Study Questions on a Minibinder for a DMP19-like Protein

Target, a DNA mimic protein DMP19 C-terminal domain-containing protein from Planctomycetia: MADIDLADVTFERILKQHGDDVDPSKIAKPQQTVMLVYHSFGIIGNGGFQYLFEGDFPGDPEFLLTRQAYKTIGASAASAAFEKAFAVFPNSTPPADIDRRLEMWQSKYKLMDAIKDKSSPDALYFDAMDGVMKKLNAYIKSNDAEFASLPE
Starting binder, a 92-residue minibinder: MLHFGVQRDLYRFLKKMAEKNENGSDEISEEELEVLKSLLEMNYLVRKADPEDKKELFEKLYKEFVEKHKDADISEEVKEFVIKVLRAIANQ

Structure prediction before any mutation:
């Protein structure tokens, strides 16, 4: 099974159990971890950290659970990208207010800058993405009991 | 669903093109960069539009994109990538 397929199937099963609008802070940590990594992986892949920071995430408004989720699965390179992205903000913490968070991000980075700047948070994350899926799938397999009762 | 990400795929494309050009010059021209920049702007605008408006918005932006870049000198490799991205934006 390809790495993307396992994470994708598991994410869909989590949503079937809890609903599409589930608050990730209110579910068990292994399922929360899969949900936050999978969701942010698709968003950052499409538009970098700007797309992440412009989104409304009521259950993780400062993205602290999402950052921790990458550490939990052992995705060290992606974790480093998150740390660099967070360093844009005062106290290395994105504000919960969407407009403030996006304004601060855009004062430092533009969409095309990530493509030209290999040290940018976006470039670091893009270089790490294959490793993220490998770590996420290994995490799901190591915690299979936490996912076994999810609907097919 | 996890899918190809427009910005990730663009980053990987540009990295691959740079690796092929061992002579050290920019492998992507300024004209080609303007085309790619337009695609990122289109992706953002279509992403933000209400679902019922996306098709009409994409068709409008595509016409503007073609008119803006009709005389651009772009390589076949960049052109093929541009077509892939346009299809991805259209299917949002």
């Amino acid at each position: 099974m390809a790495d993307i397929d396992l994470a994708d199937v598991t994410f869909e099963r989590i949503l079937k159990q809890h609903g599409d609008d589930v608050d990730p802070s209110k579910i068990a940590k292994p399922q929360q971890t899969v949900m936050l990594v999978y969701h942010s992986f698709g968003i950052i892949g499409n538009g970098g950290f700007q797309y992440l920071f412009e989104g409304d995430f009521p259950g993780d408004p400062e993205f602290l659970l999402t950052r921790q989720a990458y550490k939990t699965i052992g995705a060290s390179a992606a974790s480093a990208a998150f740390e660099k992205a967070f360093a844009v903000f005062p106290n290395s913490t994105p504000p919960a207010d969407i407009d403030r968070r996006l304004e601060m991000w855009q004062s430092k980075y533009k969409l095309m800058d990530a493509i030209k700047d290999k040290s940018s948070p976006d470039a670091l994350y893009f270089d790490a993405m294959d490793g993220v899926m490998k770590k996420l799938n290994a995490y799901i397999k190591s915690n299979d009991a936490e996912f076994a009762s999810l609907p097919e | 669903m996890l899918h190809f990400g427009v910005q990730r795929d663009l980053y990987r494309f540009l990295k691959k093109m740079a690796e092929k050009n061992e002579n050290g010059s920019d492998e992507i021209s300024e004209e080609e960069l303007e085309v790619l920049k337009s695609l990122l702007e289109m992706n953002y605008l279509v992403r933000k539009a209400d679902p019922e408006d996306k098709k009409e918005l994409f068709e409008k932006l595509y016409k503007e994109f073609v008119e803006k870049h009709k005389d651009a000198d772009i390589s076949e490799e960049v052109k093929e990538f541009v077509i892939k991205v346009l299809r991805a934006i259209a299917n949002q």

The binder meets the target mainly through its helices 1 and 2. On the target, the site is mostly helical. It offers a greasy patch (F41, L111, M112, A114, I115, F126, M129), a polar stretch around G45, N46 and G47, acidic residues (E54, D122, D127, D130) and two lysines, K116 and K118.

Each question below puts one mutant, carrying one or two swaps, against the incumbent, the best design so far. A mutant predicted to bind better becomes the new incumbent; otherwise its swaps are dropped. Every structure and outcome here is computed, with the effect of each swap inferred from how a structure prediction model scores the interface, and nothing has been measured.

What is the expected affinity change for the L14K+K48L mutant? A large decrease, so the starting design stays the incumbent. L14, in helix 1, packs against the target's I115, while K48, in helix 2, forms a salt bridge with E54. The mutant's predicted placement is too uncertain to read new contacts from. A charged lysine probably suits greasy I115 poorly, but the two swaps aren't separated.

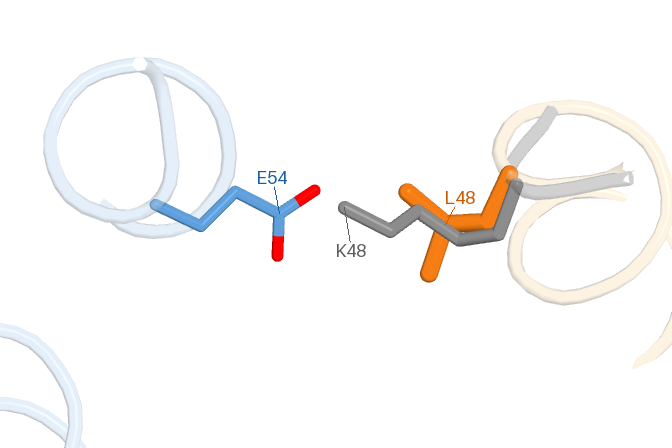
K48L near the target's E54, with the mutant laid onto the earlier design's pose; the old side chain is gray, the new one orange and the target's residues blue. Throughout, dashed lines are the polar contacts of just the one model drawn; the discussion ignores those that don't recur across predictions.

Evaluate M1S+K48N: better binder, worse binder, or equivalent? Better binder, by prediction, and both swaps are carried forward. M1, in the leading loop, only grazes D8, E12 and Y38, and S1 holds no lasting contact. K48 gives up its salt bridge with E54, and N48 sits only lightly against that residue. Elsewhere, V6 now packs on N46, and N43 trades its bonds to the side chains of N46 and Y51 for one to N46's backbone. These contacts don't clearly explain the gain, nor show which swap brings it.

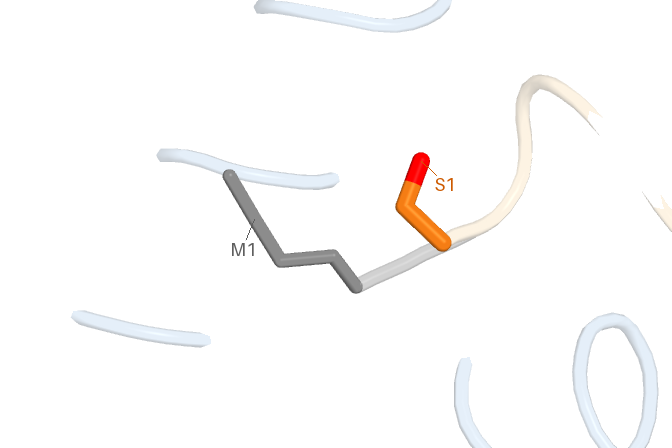
M1S, with the old binder laid onto the new pose; no target residue is close enough to be drawn.

How's binding affected by V6T? Very negatively, the model predicts, so V6 stays. V6, in helix 1, packs on the target's N46 and bonds to it through its own backbone. T6 keeps only a side-chain hydrogen bond to N46, and L2 loses its packing on F41. The likely reason is that threonine is more polar than valine and gives up greasy contact here.

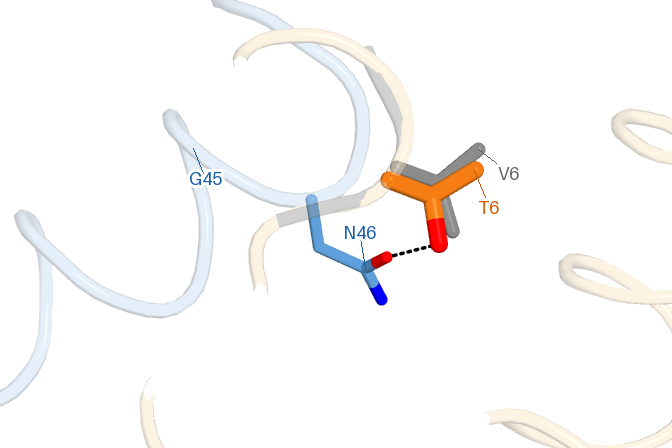
V6T beside the target's G45 and N46.

Does L2E+Q7N improve complementarity at the interface with the target? No, predicted binding worsens, and neither swap is kept. L2, in the leading loop, packs on Y38 and F41; E2 finds no steady partner. In helix 1, N7 keeps Q7's backbone bonds to G45 and N46 and its packing on N46, G47 and F126, and even adds contacts with I115 and the backbone of G47. The visible loss is at position 2, where a charge replaces a greasy side chain, but the pair can't be split with certainty.

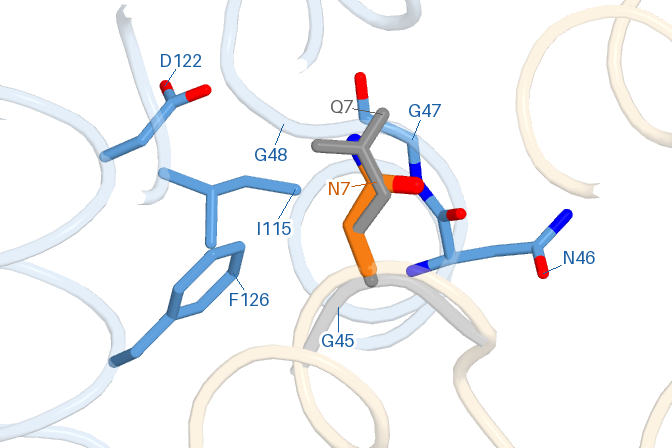
Q7N near the target's G45, N46, G47, G48, I115, D122 and F126.

What is the expected affinity change for the A18E mutant? An increase, and E18 joins the incumbent. A18, in helix 1, has no steady contact with the target. E18 forms a salt bridge with K118, and Q92, at the binder's far end, gains a hydrogen bond to N46. Opposite charges meeting at K118 probably account for at least part of the gain.

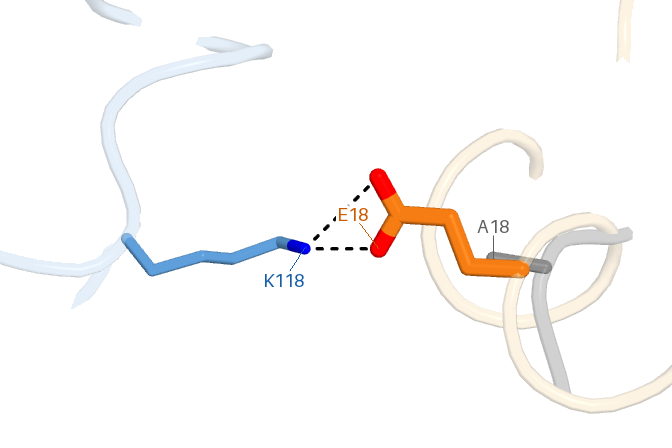
A18E facing the target's K118.

Evaluate R8D+E41F: better binder, worse binder, or equivalent? Much the worse binder, by prediction; both swaps are dropped. R8, in helix 1, bonds backbone to backbone with G45 and packs on G45, F126 and M129. E41, in helix 2, lightly touches L111. No reliable placement is predicted for the mutant, so its contacts can't be compared. A short, charged aspartate is probably a poor neighbor for F126 and M129, though E41F may share the blame.

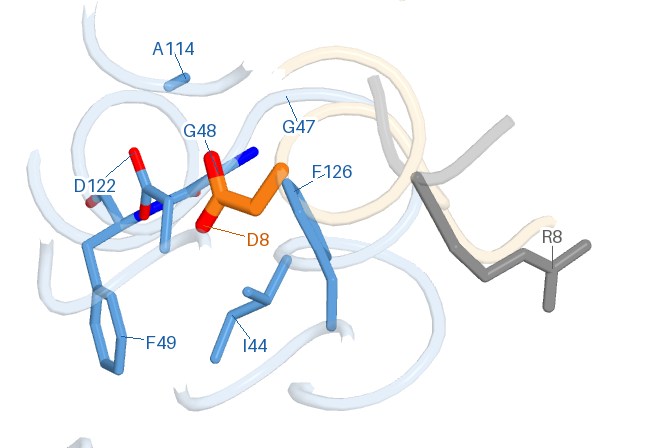
R8D near the target's I44, G47, G48, F49, A114, D122 and F126, with the mutant laid onto the earlier design's pose.

How's binding affected by N43L+Y44N? Very negatively, according to the prediction, and the incumbent holds. In helix 2, the side chain of N43 bonds to N46's backbone; L43 merely brushes N46. Y44 has light contact with Q50, E54 and L111, and N44 keeps only a trace of it, at E54. L40 also stops packing on I115, and Q92 loses its bond to N46. Leucine can't replace asparagine's side-chain hydrogen bond, which may be the main cost, but the swaps came together.

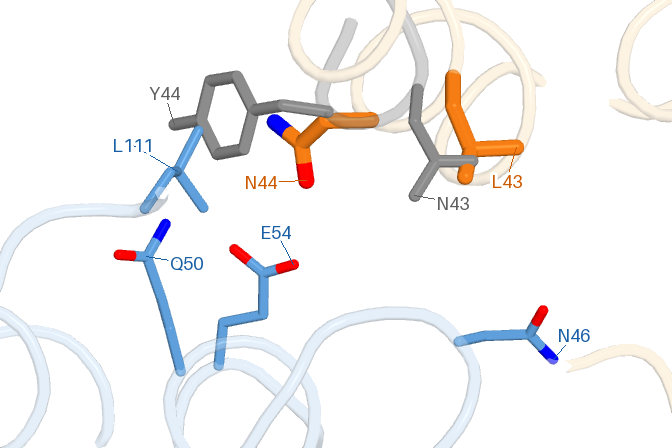
N43L and Y44N near the target's N46, Q50, E54 and L111.

Does S1D+V6K improve complementarity at the interface with the target? No, predicted binding worsens by a wide margin, so S1 and V6 remain. S1 brushes I4, and D1 has no steady contact. K6 keeps V6's backbone bond to N46 and adds one from its side chain, while Y44 now packs on E54 and Q92 loses its bond to N46. On contacts alone, this doesn't explain so large a drop. Placing a charge where a greasy side chain sat is a possible reason.

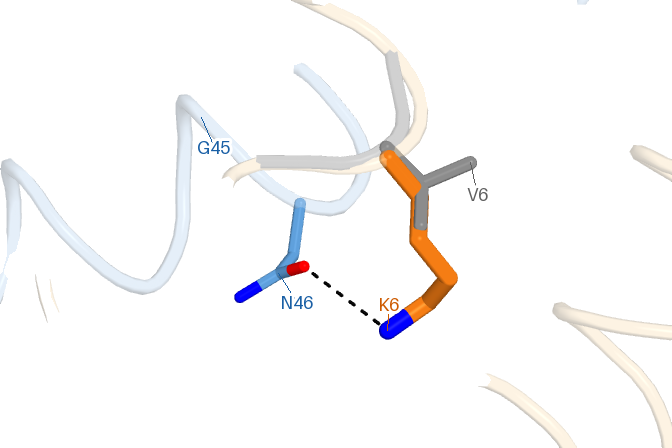
V6K beside the target's G45 and N46.

What is the expected affinity change for the L33E mutant? None to speak of, and the incumbent keeps L33. This helix 2 leucine lightly touches K116. E33 makes a salt bridge with K116 and packs on M112, but Q92's hydrogen bond to N46 disappears. The new charge pairing may be offset by that loss.

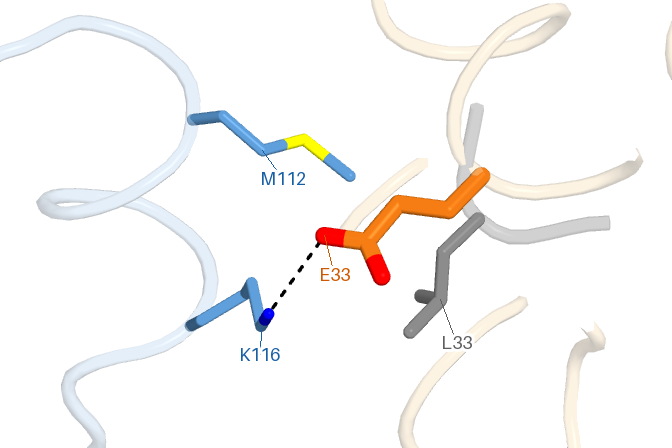
L33E near the target's M112 and K116.

Evaluate L40Q+E41I: better binder, worse binder, or equivalent? A far worse binder, the prediction says, and both swaps are rejected. In helix 2, L40 packs on L111, M112 and I115, and its neighbor E41 grazes L111. The mutant has no dependable predicted placement, so its new contacts are unknown. Polar glutamine probably fits that greasy trio less well than leucine does, but E41I is not tested apart from it.

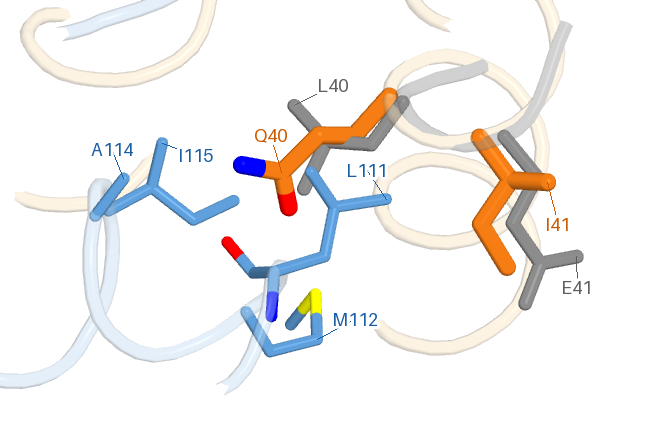
L40Q and E41I near the target's L111, M112, A114 and I115, with the mutant laid onto the earlier design's pose.

How's binding affected by Y11F+Q92H? Very negatively, the model expects, so neither swap is adopted. Y11, in helix 1, packs on I115, A123, F126 and D127 and hydrogen-bonds to D127. F11 keeps most of the packing but loses I115 and the hydrogen bond, having no hydroxyl to make it. Q92 bonds to N46, whereas H92 finds nothing steady. Either loss could matter, and this mutant can't rank them.

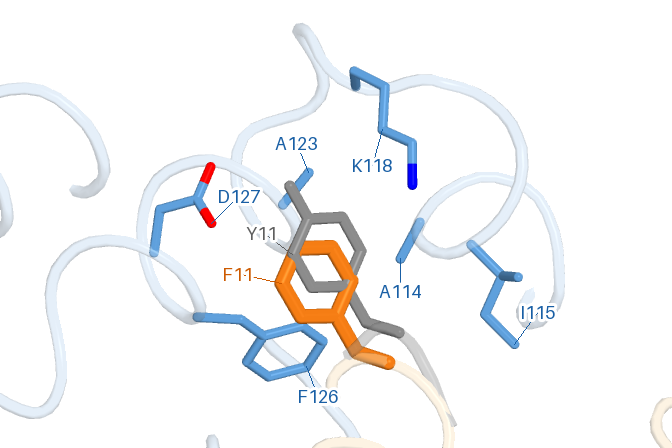
Y11F near the target's A114, I115, K118, A123, F126 and D127.

Does Y11F+L14Q improve complementarity at the interface with the target? No, binding is predicted to worsen greatly, and the incumbent stands. F11 again loses the bond to D127 and the packing on I115, this time picking up A114. Q14 still packs on I115 and adds a side-chain bond to its backbone. L40 loses I115, and Q92 loses N46. The missing hydroxyl at position 11 is again a plausible cause, with polar Q14 on a greasy spot as another.

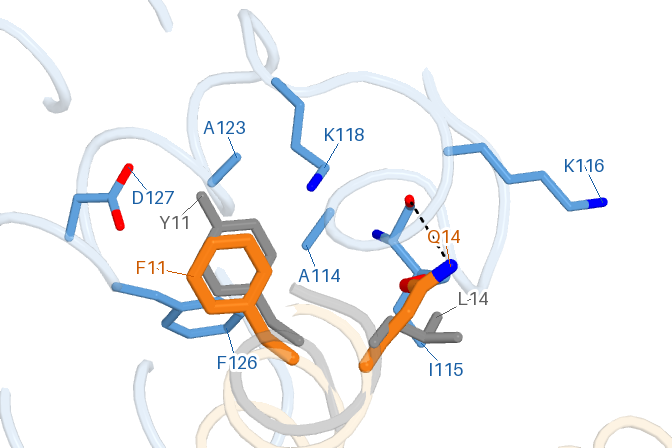
Y11F and L14Q near the target's A114, I115, K116, K118, A123, F126 and D127.

What is the expected affinity change for the Q7Y+R8V mutant? A decrease, so Q7 and R8 stay. Y7 keeps the backbone pairing with G45 but not with N46, and gains packing on G48 and M112 plus bonds to the backbone of M112, D113 and A114. V8 keeps all of R8's contacts with G45, F126 and M129. F4 gains packing on F41 and M129, yet L10, Y11 and L40 all lose I115. Bulky tyrosine may be disturbing its neighbors, though the swaps aren't separated.

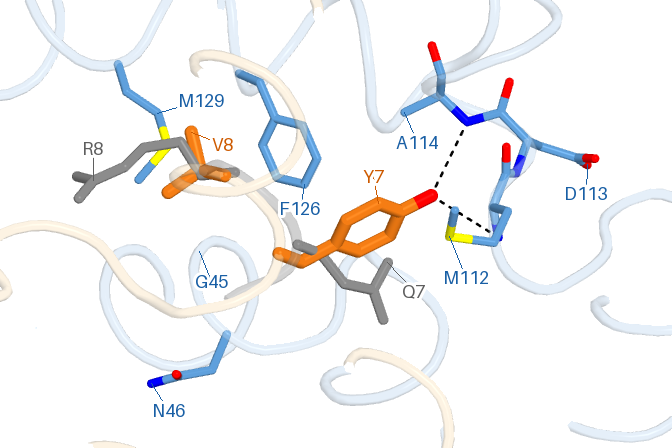
Q7Y and R8V near the target's G45, N46, M112, D113, A114, F126 and M129.

Evaluate R8Y+Y44A: better binder, worse binder, or equivalent? Better binder, by prediction, and both swaps enter the incumbent. Y8 keeps R8's backbone pairing with G45 and its packing on G45, F126 and M129. Y44 made only light contact, and A44 makes none that lasts. F4, in the leading loop, now packs on F41, M129 and D130, while R12 loses its salt bridge with D130. An aromatic ring probably suits F126 and M129, but the gain belongs to the pair.

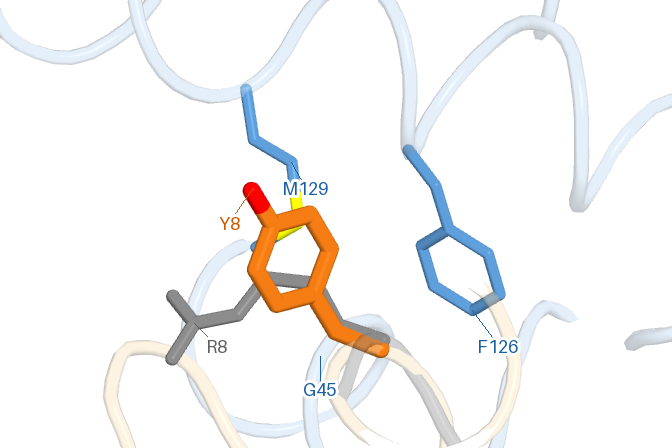
R8Y near the target's G45, F126 and M129.

How's binding affected by Y11V+E18F? Very negatively, by prediction, and both swaps are discarded. V11 still packs on I115 and F126 but loses A123, D127 and the hydrogen bond to D127. F18 has no steady contact in place of E18's salt bridge with K118. Q7 gains a bond to D122, but F4 loses D130, L14 loses K116 and L40 loses M112. Valine is smaller than tyrosine and has no hydroxyl, a likely part of the cost alongside the lost charge pair.

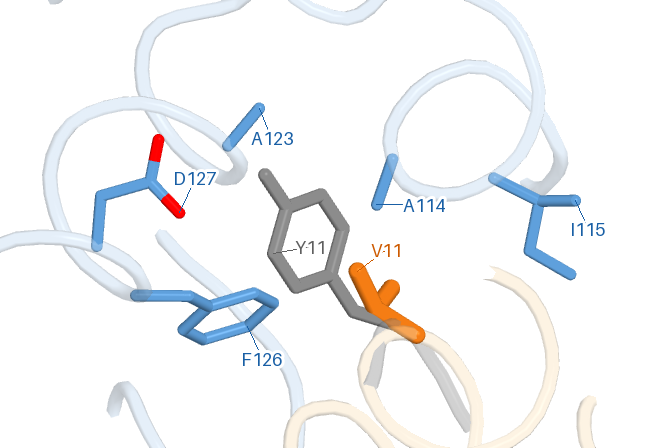
Y11V near the target's A114, I115, A123, F126 and D127.

Does E18K improve complementarity at the interface with the target? No, predicted binding worsens, and E18 stays. The salt bridge with K118 gives way to a glancing touch. F4 also loses D130, L14 loses I115, and Q7 shifts its packing from A114 to I115. Two positive charges facing each other would be expected to repel, which fits the result.

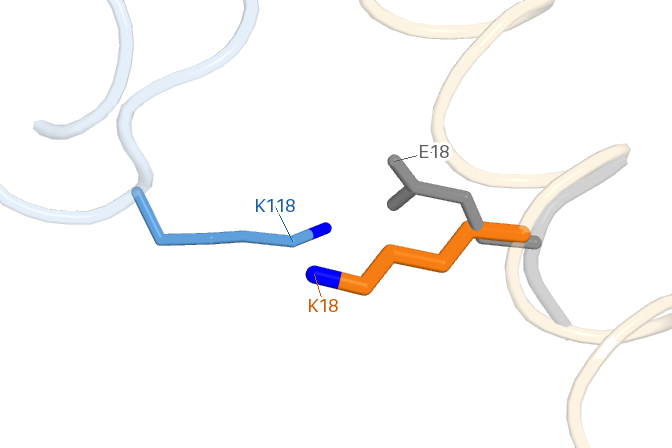
E18K facing the target's K118.

What is the expected affinity change for the L40D mutant? A decrease, leaving the incumbent unchanged. D40 still packs on L111 and M112 but loses I115. L10 loses I115 too, Q7 loses A114, and V6's backbone bond to N46 disappears, while N43 gains a bond to N46's side chain. The probable reason is that a small, charged side chain suits this greasy patch poorly.

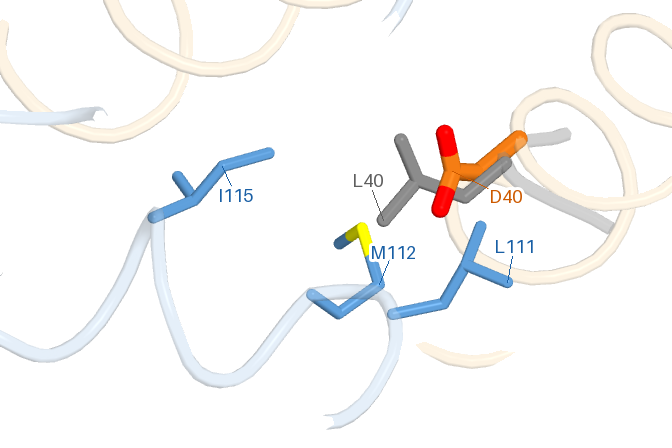
L40D near the target's L111, M112 and I115.

Evaluate L10F: better binder, worse binder, or equivalent? Worse binder, the model predicts, and L10 is retained. Both L10, in helix 1, and F10 pack on I115, so the direct contact survives. Around it, L14 loses K116, E41 loses L111, and Q7 trades A114 for I115 while gaining a bond to D122. The larger ring may be crowding its neighbors.

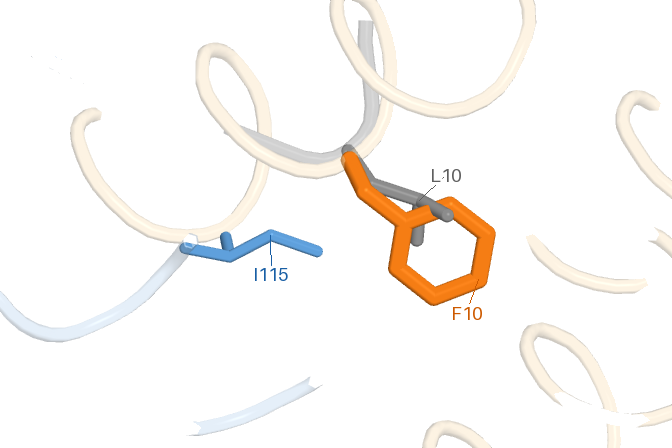
L10F beside the target's I115.

The last incumbent is therefore the best design overall. It carries M1S, R8Y, A18E, Y44A and K48N, and is predicted to bind far better than the start.

Final binder: SLHFGVQYDLYRFLKKMEEKNENGSDEISEEELEVLKSLLEMNALVRNADPEDKKELFEKLYKEFVEKHKDADISEEVKEFVIKVLRAIANQ

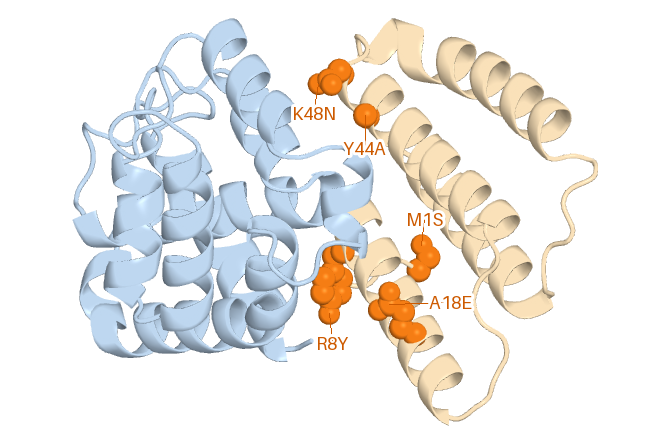
The whole final complex, target pale blue and binder pale orange, with the side chains that differ from the start shown as orange spheres.

What does this target want from a binder? The predictions favor a greasy face against I115 and its neighbors. Leucine does best of what was tried at positions 10, 14 and 40: L10F and L40D each lose ground alone, while the polar swaps at 14 were only seen in company. Position 6 favors valine over threonine or lysine, although the lysine came with a second swap.

Position 11 seems to want tyrosine, which offers both a ring for F126 and a hydrogen bond to D127. All three mutants that changed it fall far behind, but each carried another swap. At position 8, tyrosine looks well suited beside F126 and M129, again judged only in a pair. Asparagine at 43 appears useful for bonding to N46, with the same caution.

Charge matters most clearly at position 18: glutamate opposite K118 helps on its own, and lysine there hurts. A charge pair is no guarantee, though. E33 gains one with K116 for no predicted benefit, and the better-ranked K48N mutant gives one up at E54.

The predictions advise against putting charged or polar side chains on the greasy patch, setting a positive charge against K118, or judging a swap only by the contacts it adds, since several mutants gain contacts and still rank lower.